The site on the bacterial UPF0102 protein H8696_03905 poses a problem of mixed chemistry. Leucine, methionine and tryptophan side chains lie among charged residues and exposed backbone, so a binder has to cover greasy surface without leaving polar groups buried and unpaired.

Target sequence: MSRMLKDVGDRGEALAAAYLESKGCRILARNFRTKMGELDIVAQEPGNRVVFVEVKTRRGNLYGSGAEAVTAAKQRHLLLAAEVFLSQRKLWDLPMRFDVVEITWRGDEPLIRHIENAFGA

Starting design, a 71-residue minibinder: MTPEESEEIADVVIALIELGKLKDLKLKDEDGILEVSYKPKNKSLARFFSGKRTYTVSKEAFERVLAAAQQ

Here is the predicted structure of the unmutated complex.
């Protein structure tokens, strides 16, 4: 059970990365961990904007249930982790945003939902 | 907050100070605990939490990171 759930999550993140690349993004990092939080995917658009992407994976038919919102506490942790990333890579002056990519699995068939600017402003 | 989290926050704040990427920096020392507040200059980051960041870090951790950065 836990190995199967981990495999589903790993497939979801890999699919999200491939999806972002198909949209012209460059993947800067995956699974970037800090003491304060973790960034699932960090991507860069062709126009230089840095996009911090939270990947959510679901199984079954969840049509119409909407994506679960990122809590205020999670947003604070993601923001500090993003600031750590920008500090270490010296990308301070670039515009950025937070997105969610939701992967819903029906068996082996994925459905991708990309939510730009999922939180902030 | 763990000592490691305090050091990570201090690293970020000191790096941003050195690069001139902060404004309205304030440090309030209360019995060995620093309340650090600032506003990031990056316009995208400024849209979160009314543009203000506030962290509580150990003064010891902050001073250790500062001393290391001055070498």
């Amino acid at each position: 059970m836990s190995r199967m759930l981990k495999d589903v999550g790993d497939r979801g993140e890999a699919l999200a990365a491939a999806y972002l690349e198909s949209k012209g993004c460059r993947i800067l990092a995956r699974n970037f961990r800090t003491k304060m939080g973790e960034l699932d995917i960090v991507a860069q658009e062709p126009g230089n904007r840095v996009v911090f992407v939270e990947v959510k994976t679901r199984r079954g038919n969840l049509y119409g249930s909407g994506a679960e919102a990122v809590t205020a506490a999670k947003q604070r942790h993601l923001l500090l982790a993003a600031e750590v990333f920008l500090s270490q890579r010296k990308l301070w002056d670039l515009p950025m945003r937070f997105d969610v990519v939701e992967i819903t699995w029906r068996g082996d068939e994925p459905l991708i939902r990309h939510i730009e600017n999922a939180f902030g402003a | 907050m763990t000592p490691e989290e305090s050091e990570e926050i201090a690293d970020v704040v000191i790096a941003l100070i050195e690069l001139g990427k902060l404004k309205d920096l304030k440090l309030k020392d209360e019995d060995g605990i620093l309340e650090v507040s600032y506003k990031p200059k990056n316009k995208s980051l400024a849209r979160f939490f009314s543009g203000k960041r506030t962290y509580t870090v150990s003064k010891e951790a902050f001073e250790r990171v500062l001393a290391a950065a001055q070498q």

All structures and binding effects described here came from computation rather than measurement.

At the start, the binder's first helix ran past the target's Lys35, Met36, Val84 and Trp92. Its short second helix and the adjoining loops covered the target's Leu79 and the stretch from Trp92 to Phe98.

The first mutant changed Glu5 to Gln in the binder's first helix, where the glutamate had rested against the target's Lys35 and Met36. It came out ahead in the prediction and became the best design so far. Gln5 kept those contacts and added a hydrogen bond to the Lys35 backbone, plausibly because an amide can donate to a carbonyl, as a carboxylate cannot. The binder's Pro40 and Lys41 also reached the target's Trp92.

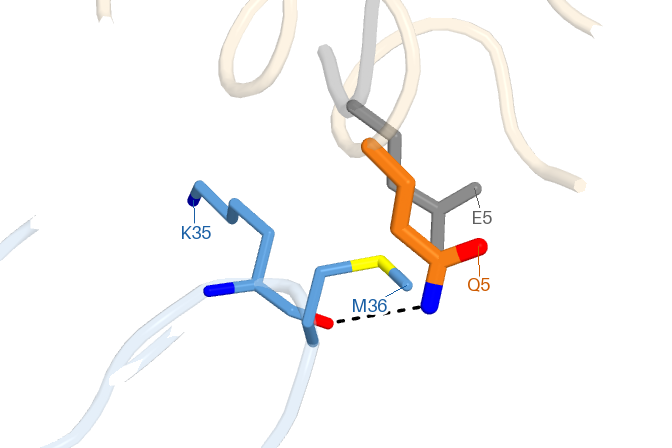
Glu5 to Gln beside the target's Lys35 and Met36, with the old side chain gray, the new one orange and target residues blue. Only one of the repeated predictions is pictured each time, with dashes for its possible hydrogen bonds; the text counts only contacts that most of the models share.

One turn along, Ile9 lay against the target's Leu80, and the next substitution was Ile9 to Leu. Computed binding went down. The leucine met the target's Met36 instead, while the binder's Val12 also left Leu80, suggesting that the different branching shifted the helix's fit.

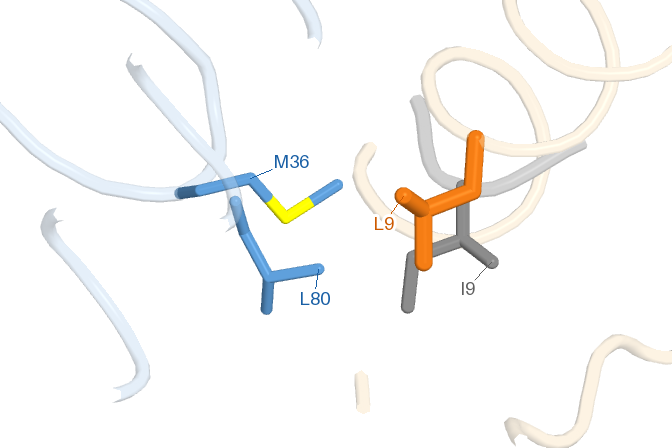
Ile9 to Leu, with the target's Met36 and Leu80.

Ser44 to Trp replaced a second-helix residue that touched the target's Pro95 and Met96 and hydrogen-bonded to the Met96 backbone. This mutant fell far behind in the prediction, and no reliable complex could be modelled. An indole probably could not fit where a small hydroxyl had approached the main chain so closely.

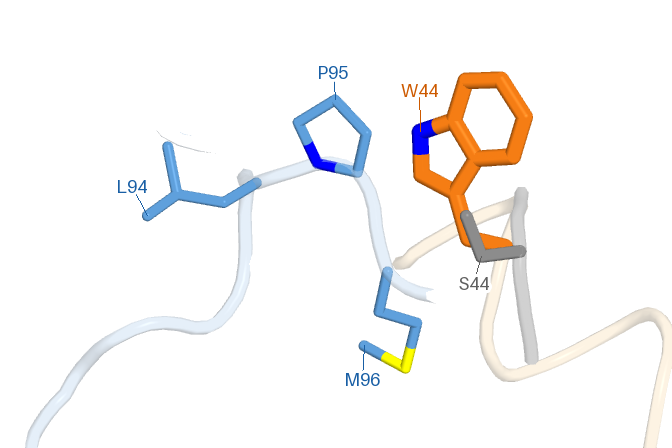
Ser44 to Trp, with the target's Leu94, Pro95 and Met96.

In the preceding loop, Asn42 hydrogen-bonded to the backbone of the target's Trp92 and Leu94. Asn42 to Ile was predicted to impair binding severely. Isoleucine still touched Trp92, but its hydrocarbon side chain made neither bond, and neighbouring binder residues lost contacts too. The target's backbone evidently favoured a polar partner here.

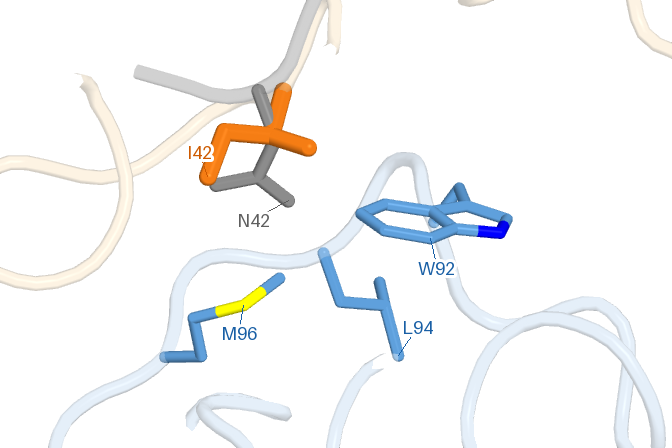
Asn42 to Ile, with the target's Trp92, Leu94 and Met96.

Gln5 to Val removed the amide that lay along the target's Lys35 and Met36 and bonded to the Lys35 backbone. The prediction put this mutant behind. Valine touched both residues without the hydrogen bond, supporting the idea that the bond was glutamine's advantage.

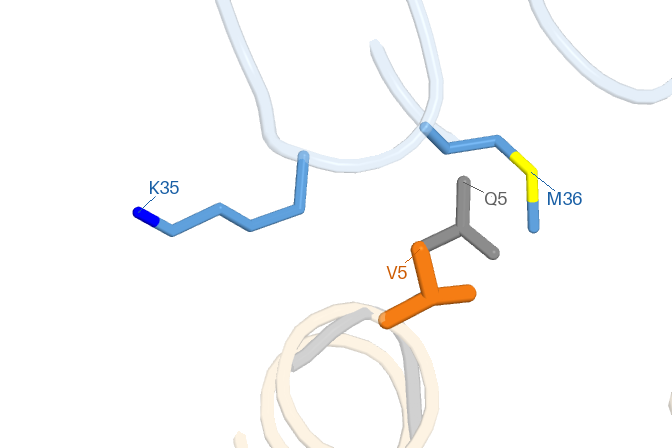
Gln5 to Val, with the target's Lys35 and Met36.

Lys41 to Phe, Arg53 to Phe and Thr54 to Tyr came together. The backbone of loop residue Lys41 had bonded to the target's Trp92. On the binder's third strand, Arg53 had touched the target's Leu79 and formed a salt bridge with its Glu83, while Thr54 grazed its Arg76. Computed binding dropped sharply. Phe41 lay against Trp92 and the adjacent Asp93, Phe53 faced Glu83, and Tyr54 found no steady partner. Losing the salt bridge was a plausible cause, though the substitutions were not tested separately.

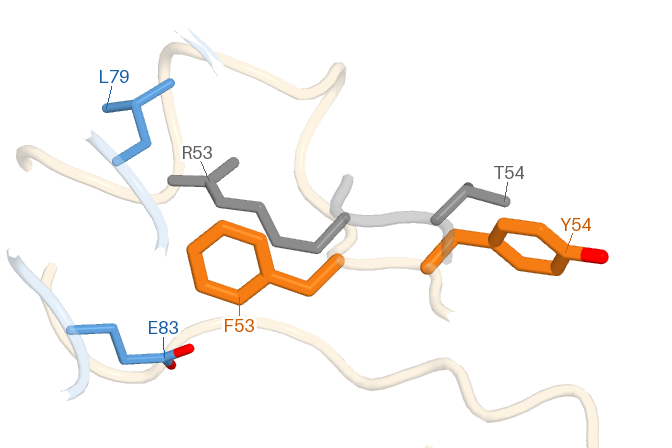
Arg53 to Phe and Thr54 to Tyr, with the target's Leu79 and Glu83.

Back in the first helix, Leu16 to Arg altered a side chain that leaned on the target's Trp92. The mutant came out far behind in the prediction, with no trustworthy placement on the target. Arginine can stack on tryptophan, but this spot seemed to call for an uncharged, greasy side chain.

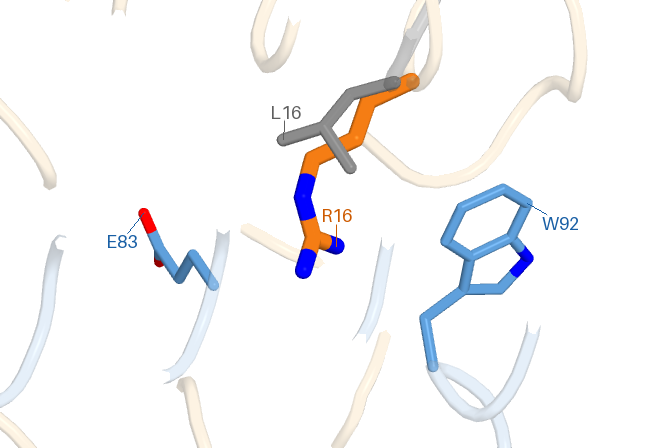
Leu16 to Arg, with the target's Glu83 and Trp92.

Glu8 to Arg reversed the charge of a first-helix residue that touched the target's Thr34, Lys35 and Val84 and hydrogen-bonded to the backbone of Lys35 and Met36. Predicted binding suffered badly, and the binding mode became uncertain. The carboxylate had probably accepted bonds from backbone NH groups, a role arginine's side chain cannot fill.

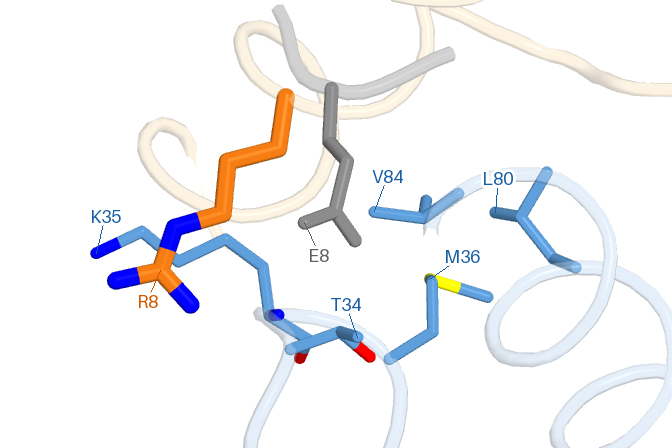
Glu8 to Arg, laid onto the earlier design's pose, with the target's Thr34, Lys35, Met36 and Val84.

At the binder's N-terminus, Met1 touched the target's Met36. With Met1 to Tyr, computed binding went down steeply. The ring only brushed the target's Arg76 and Leu80, and the binder's Pro40 and Lys41 let go of Trp92. These changes did not readily explain so large an effect.

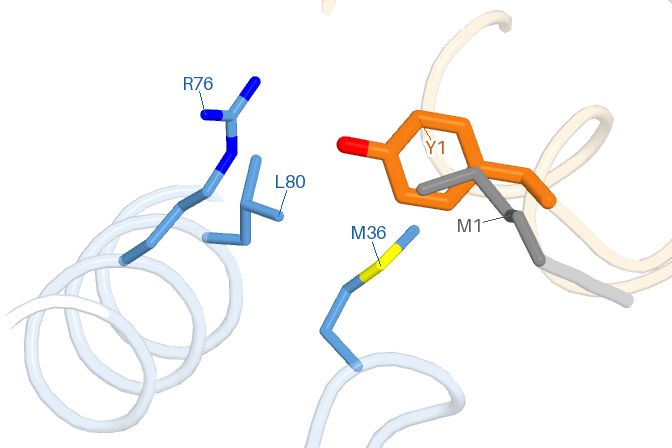
Met1 to Tyr, with the target's Met36, Arg76 and Leu80.

Another mutant combined Leu19 to His, Asn42 to His and Thr54 to Ser. Leu19, in the first helix, had skimmed the target's Trp92, Asn42 had bonded to the backbone of its Trp92 and Leu94, and Thr54 had grazed its Arg76. The set was predicted to impair binding. His42 preserved the backbone bonds and His19 settled against Trp92, while Ser54 made no lasting contact. However, the binder's Pro40, Lys41 and Leu45 lost their hold on Trp92, so the histidines may have crowded that region.

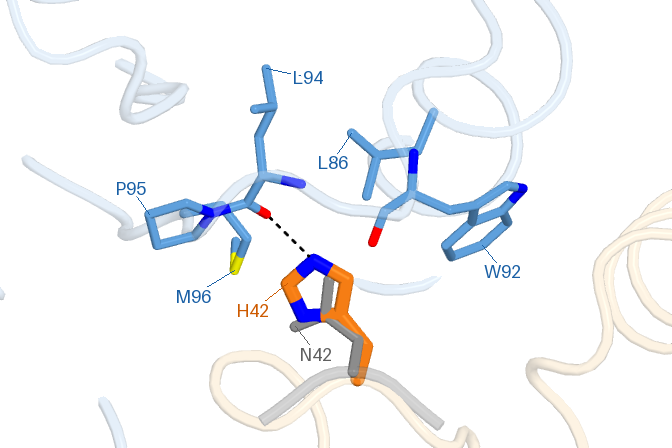
Asn42 to His, with the target's Trp92, Leu94, Pro95 and Met96.

Lys21 to Met, Pro40 to Asp and Lys41 to Glu changed loop residues that all contacted the target's Trp92, with Lys21 also forming a salt bridge to its Asp93. The prediction left this mutant far behind and gave no dependable structure for the complex. Removing positive charges and adding negative ones near Asp93 probably created repulsion, although no single substitution could be blamed.

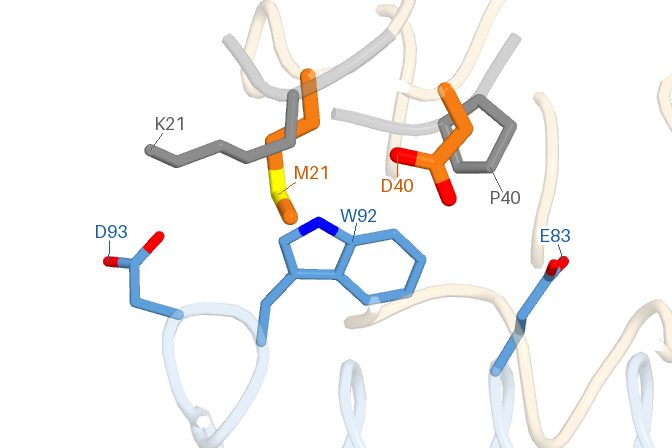
Lys21 to Met and Pro40 to Asp, laid onto the earlier design's pose, with the target's Glu83, Trp92 and Asp93.

Phe49, in the loop after the second helix, lay against the target's Gln75, Arg76 and Leu79. Phe49 to Ile was predicted to impair binding greatly. Isoleucine kept no steady contact with the target, and the binder's Met1, Val12 and Pro40 lost contacts as well. The branched side chain may have disturbed the loop and, through it, the seating of the binder.

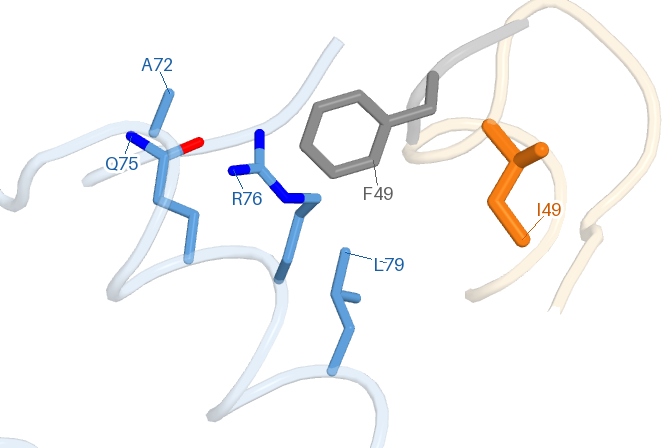
Phe49 to Ile, with the target's Gln75, Arg76 and Leu79.

Next came Ala15 to Asp and Leu16 to Met in the first helix, together with Phe48 to Met in the loop after the second. Ala15 had hardly reached the target's Ser87, Leu16 had leaned on its Trp92, and Phe48 had covered its Leu79, Phe98, Phe119 and Gly120. Computed binding went up, and this mutant became the best design so far. Asp15 hydrogen-bonded to Ser87 and Trp92 and formed a salt bridge with the target's Lys90. Met16 stayed on Trp92, while Met48 lay along the target's Met96, Arg97 and Phe98. The new polar network was an attractive explanation, but the gain belonged to the three substitutions together.

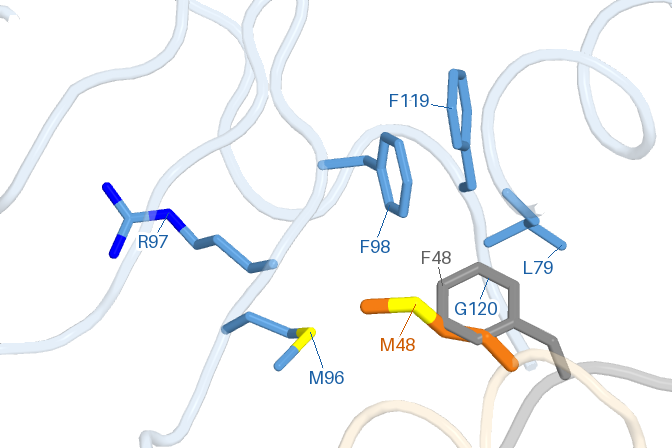
Phe48 to Met, with the target's Leu79, Met96, Arg97, Phe98, Phe119 and Gly120.

On this new background, Glu8 to Ser shortened the residue that touched the target's Thr34, Lys35 and Val84 and bonded to the Lys35 backbone. It came out behind in the prediction. Serine made only glancing contact with Val84, apparently being too short to reach the target's loop despite its polarity.

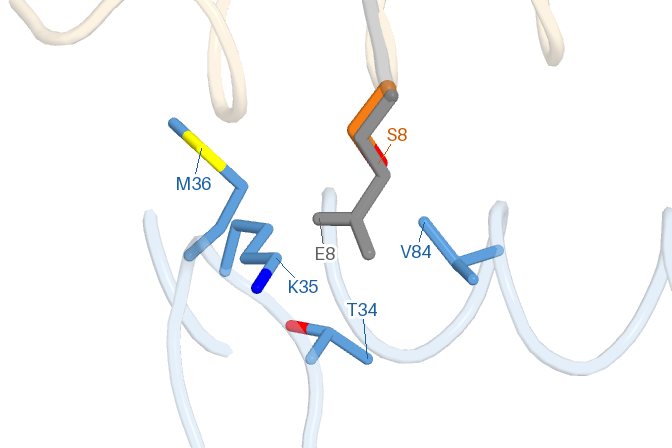
Glu8 to Ser, with the target's Thr34, Lys35, Met36 and Val84.

Leu45, in the second helix, nestled against the target's Trp92 and Met96. Leu45 to Asp lowered computed binding. Aspartate gave up both contacts and merely brushed the target's Arg49, and the binder's Asn42 lost its bond to the Leu94 backbone. A carboxylate was presumably a poor cover for this hydrophobic patch.

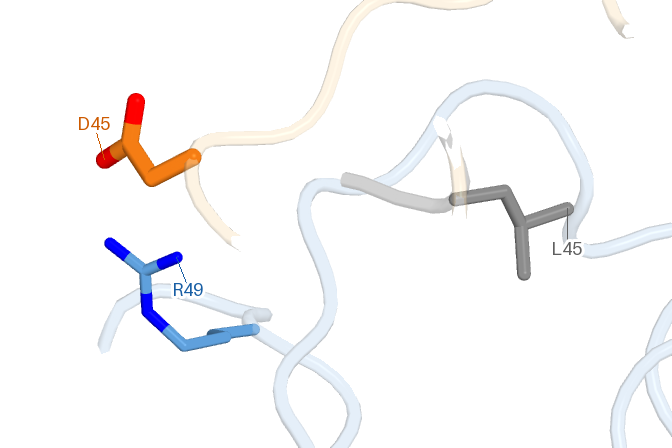
Leu45 to Asp near the target's Arg49, with the old binder laid onto the new pose.

The binder's Phe49 by now touched only the target's Leu79, and the next mutant changed Phe49 to Asp. This was predicted to improve binding, and it was carried forward. Aspartate just skirted the target's Arg76, Leu79 and Gly120, while the binder's Leu45 gained contact with the target's Glu83. Such light contacts did not explain the gain. A polar residue may have suited this loop at the rim, perhaps helped by distant attraction to Arg76.

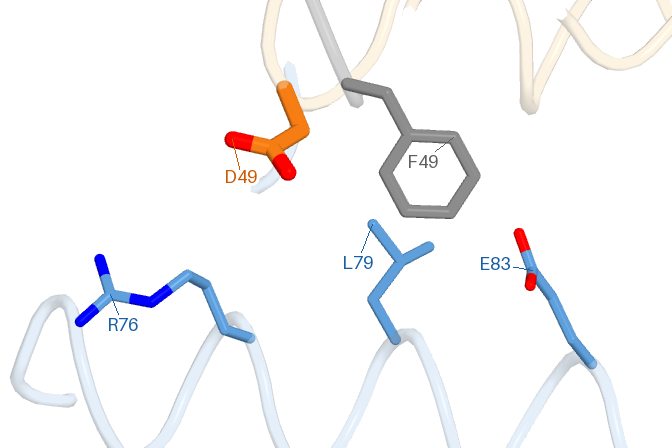
Phe49 to Asp, with the target's Arg76, Leu79 and Glu83.

Asp49 to Leu then put a hydrophobic side chain in place of that lightly engaged carboxylate. Computed binding went down. Leucine scarcely met the target's Leu79 and Glu83, and the binder's Leu45 came away from Trp92. Like isoleucine earlier, it seemed to find little surface to bury here.

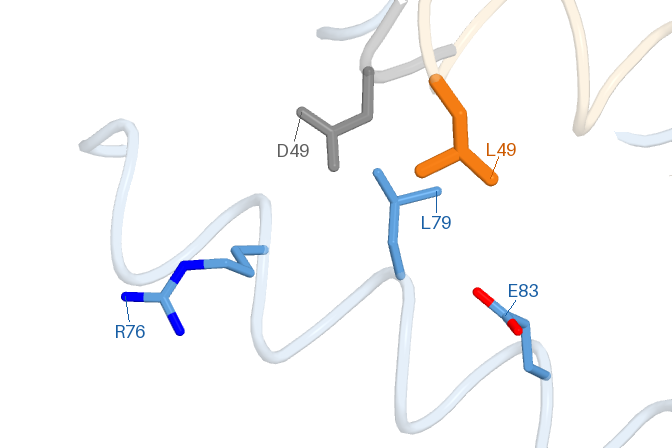
Asp49 to Leu, with the target's Arg76, Leu79 and Glu83.

Glu8 to Tyr, Asp11 to Asn and Asp15 to Val together stripped acidic groups from the first helix. Glu8 had bonded to the backbone of the target's Lys35 and Met36, Asp11 had grazed its Ser87, and Asp15 had engaged its Ser87, Lys90 and Trp92. The mutant landed far behind in the prediction and could not be placed with confidence. Losing the polar anchors at positions 8 and 15 was the likely cause, though their shares could not be separated.

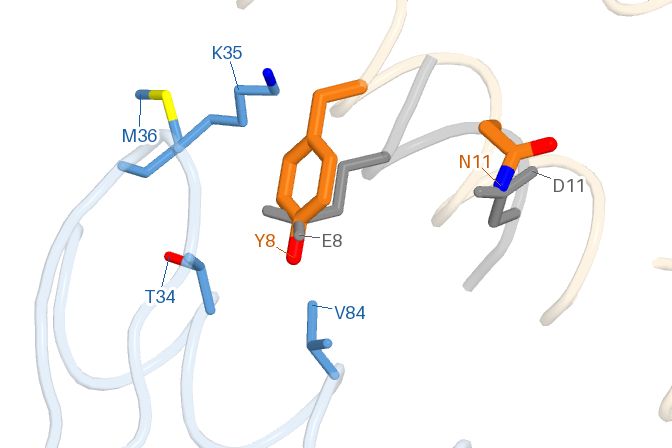
Glu8 to Tyr and Asp11 to Asn, with the target's Thr34, Lys35, Met36 and Val84.

Leu45 to Phe enlarged the side chain lying against the target's Glu83, Trp92 and Met96. It was predicted to impair binding. The ring spread over the target's Leu79, Ala82, Glu83, Leu86 and Met96 but left Trp92, and the binder's Glu8 lost its bond to the Met36 backbone. The extra bulk may have nudged the binder out of register despite the broader contact.

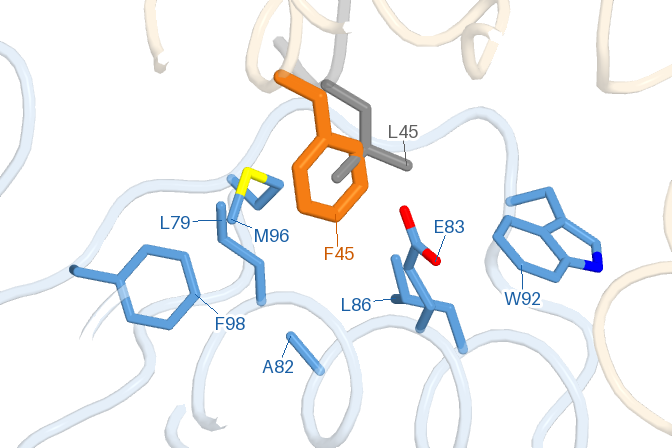
Leu45 to Phe, with the target's Leu79, Ala82, Glu83, Leu86, Trp92 and Met96.

The best design overall carried Glu5 to Gln, Ala15 to Asp, Leu16 to Met, Phe48 to Met and Phe49 to Asp. It came out far ahead of the starting design in the prediction, with a confidently modelled interface.

Final design: MTPEQSEEIADVVIDMIELGKLKDLKLKDEDGILEVSYKPKNKSLARMDSGKRTYTVSKEAFERVLAAAQQ

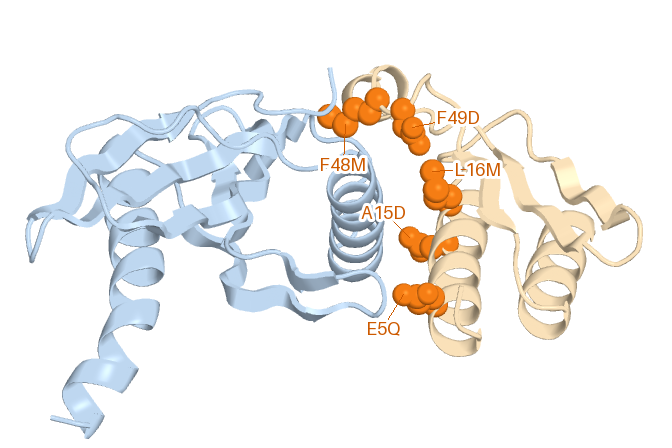
The final complex, with the target pale blue, the binder pale orange and side chains that differ from the start shown as orange spheres.

For this target, the predictions favoured polar anchors around a closely fitted hydrophobic centre. The backbone of the target's Lys35 and Met36 was best served by glutamine at binder position 5 and glutamate at 8, and its backbone from Trp92 to Met96 by asparagine at 42 and a small serine at 44. Between them, the favoured design had isoleucine at 9, methionine at 16 and leucine at 45, the last two against the target's Trp92. It also paired the binder's Asp15, Lys21 and Arg53 with the target's Lys90, Asp93 and Glu83 respectively, and set Met48 against the target's Phe98, although these positions were only varied in combinations. At position 49, on the rim, aspartate was preferred to a greasy side chain.

The predictions argued against charging the hydrophobic contacts at 16 and 45, adding bulk at 44 or 45, and placing acids near the target's Asp93. Replacing a side chain that bonded to the target's backbone with one that could not was consistently disfavoured.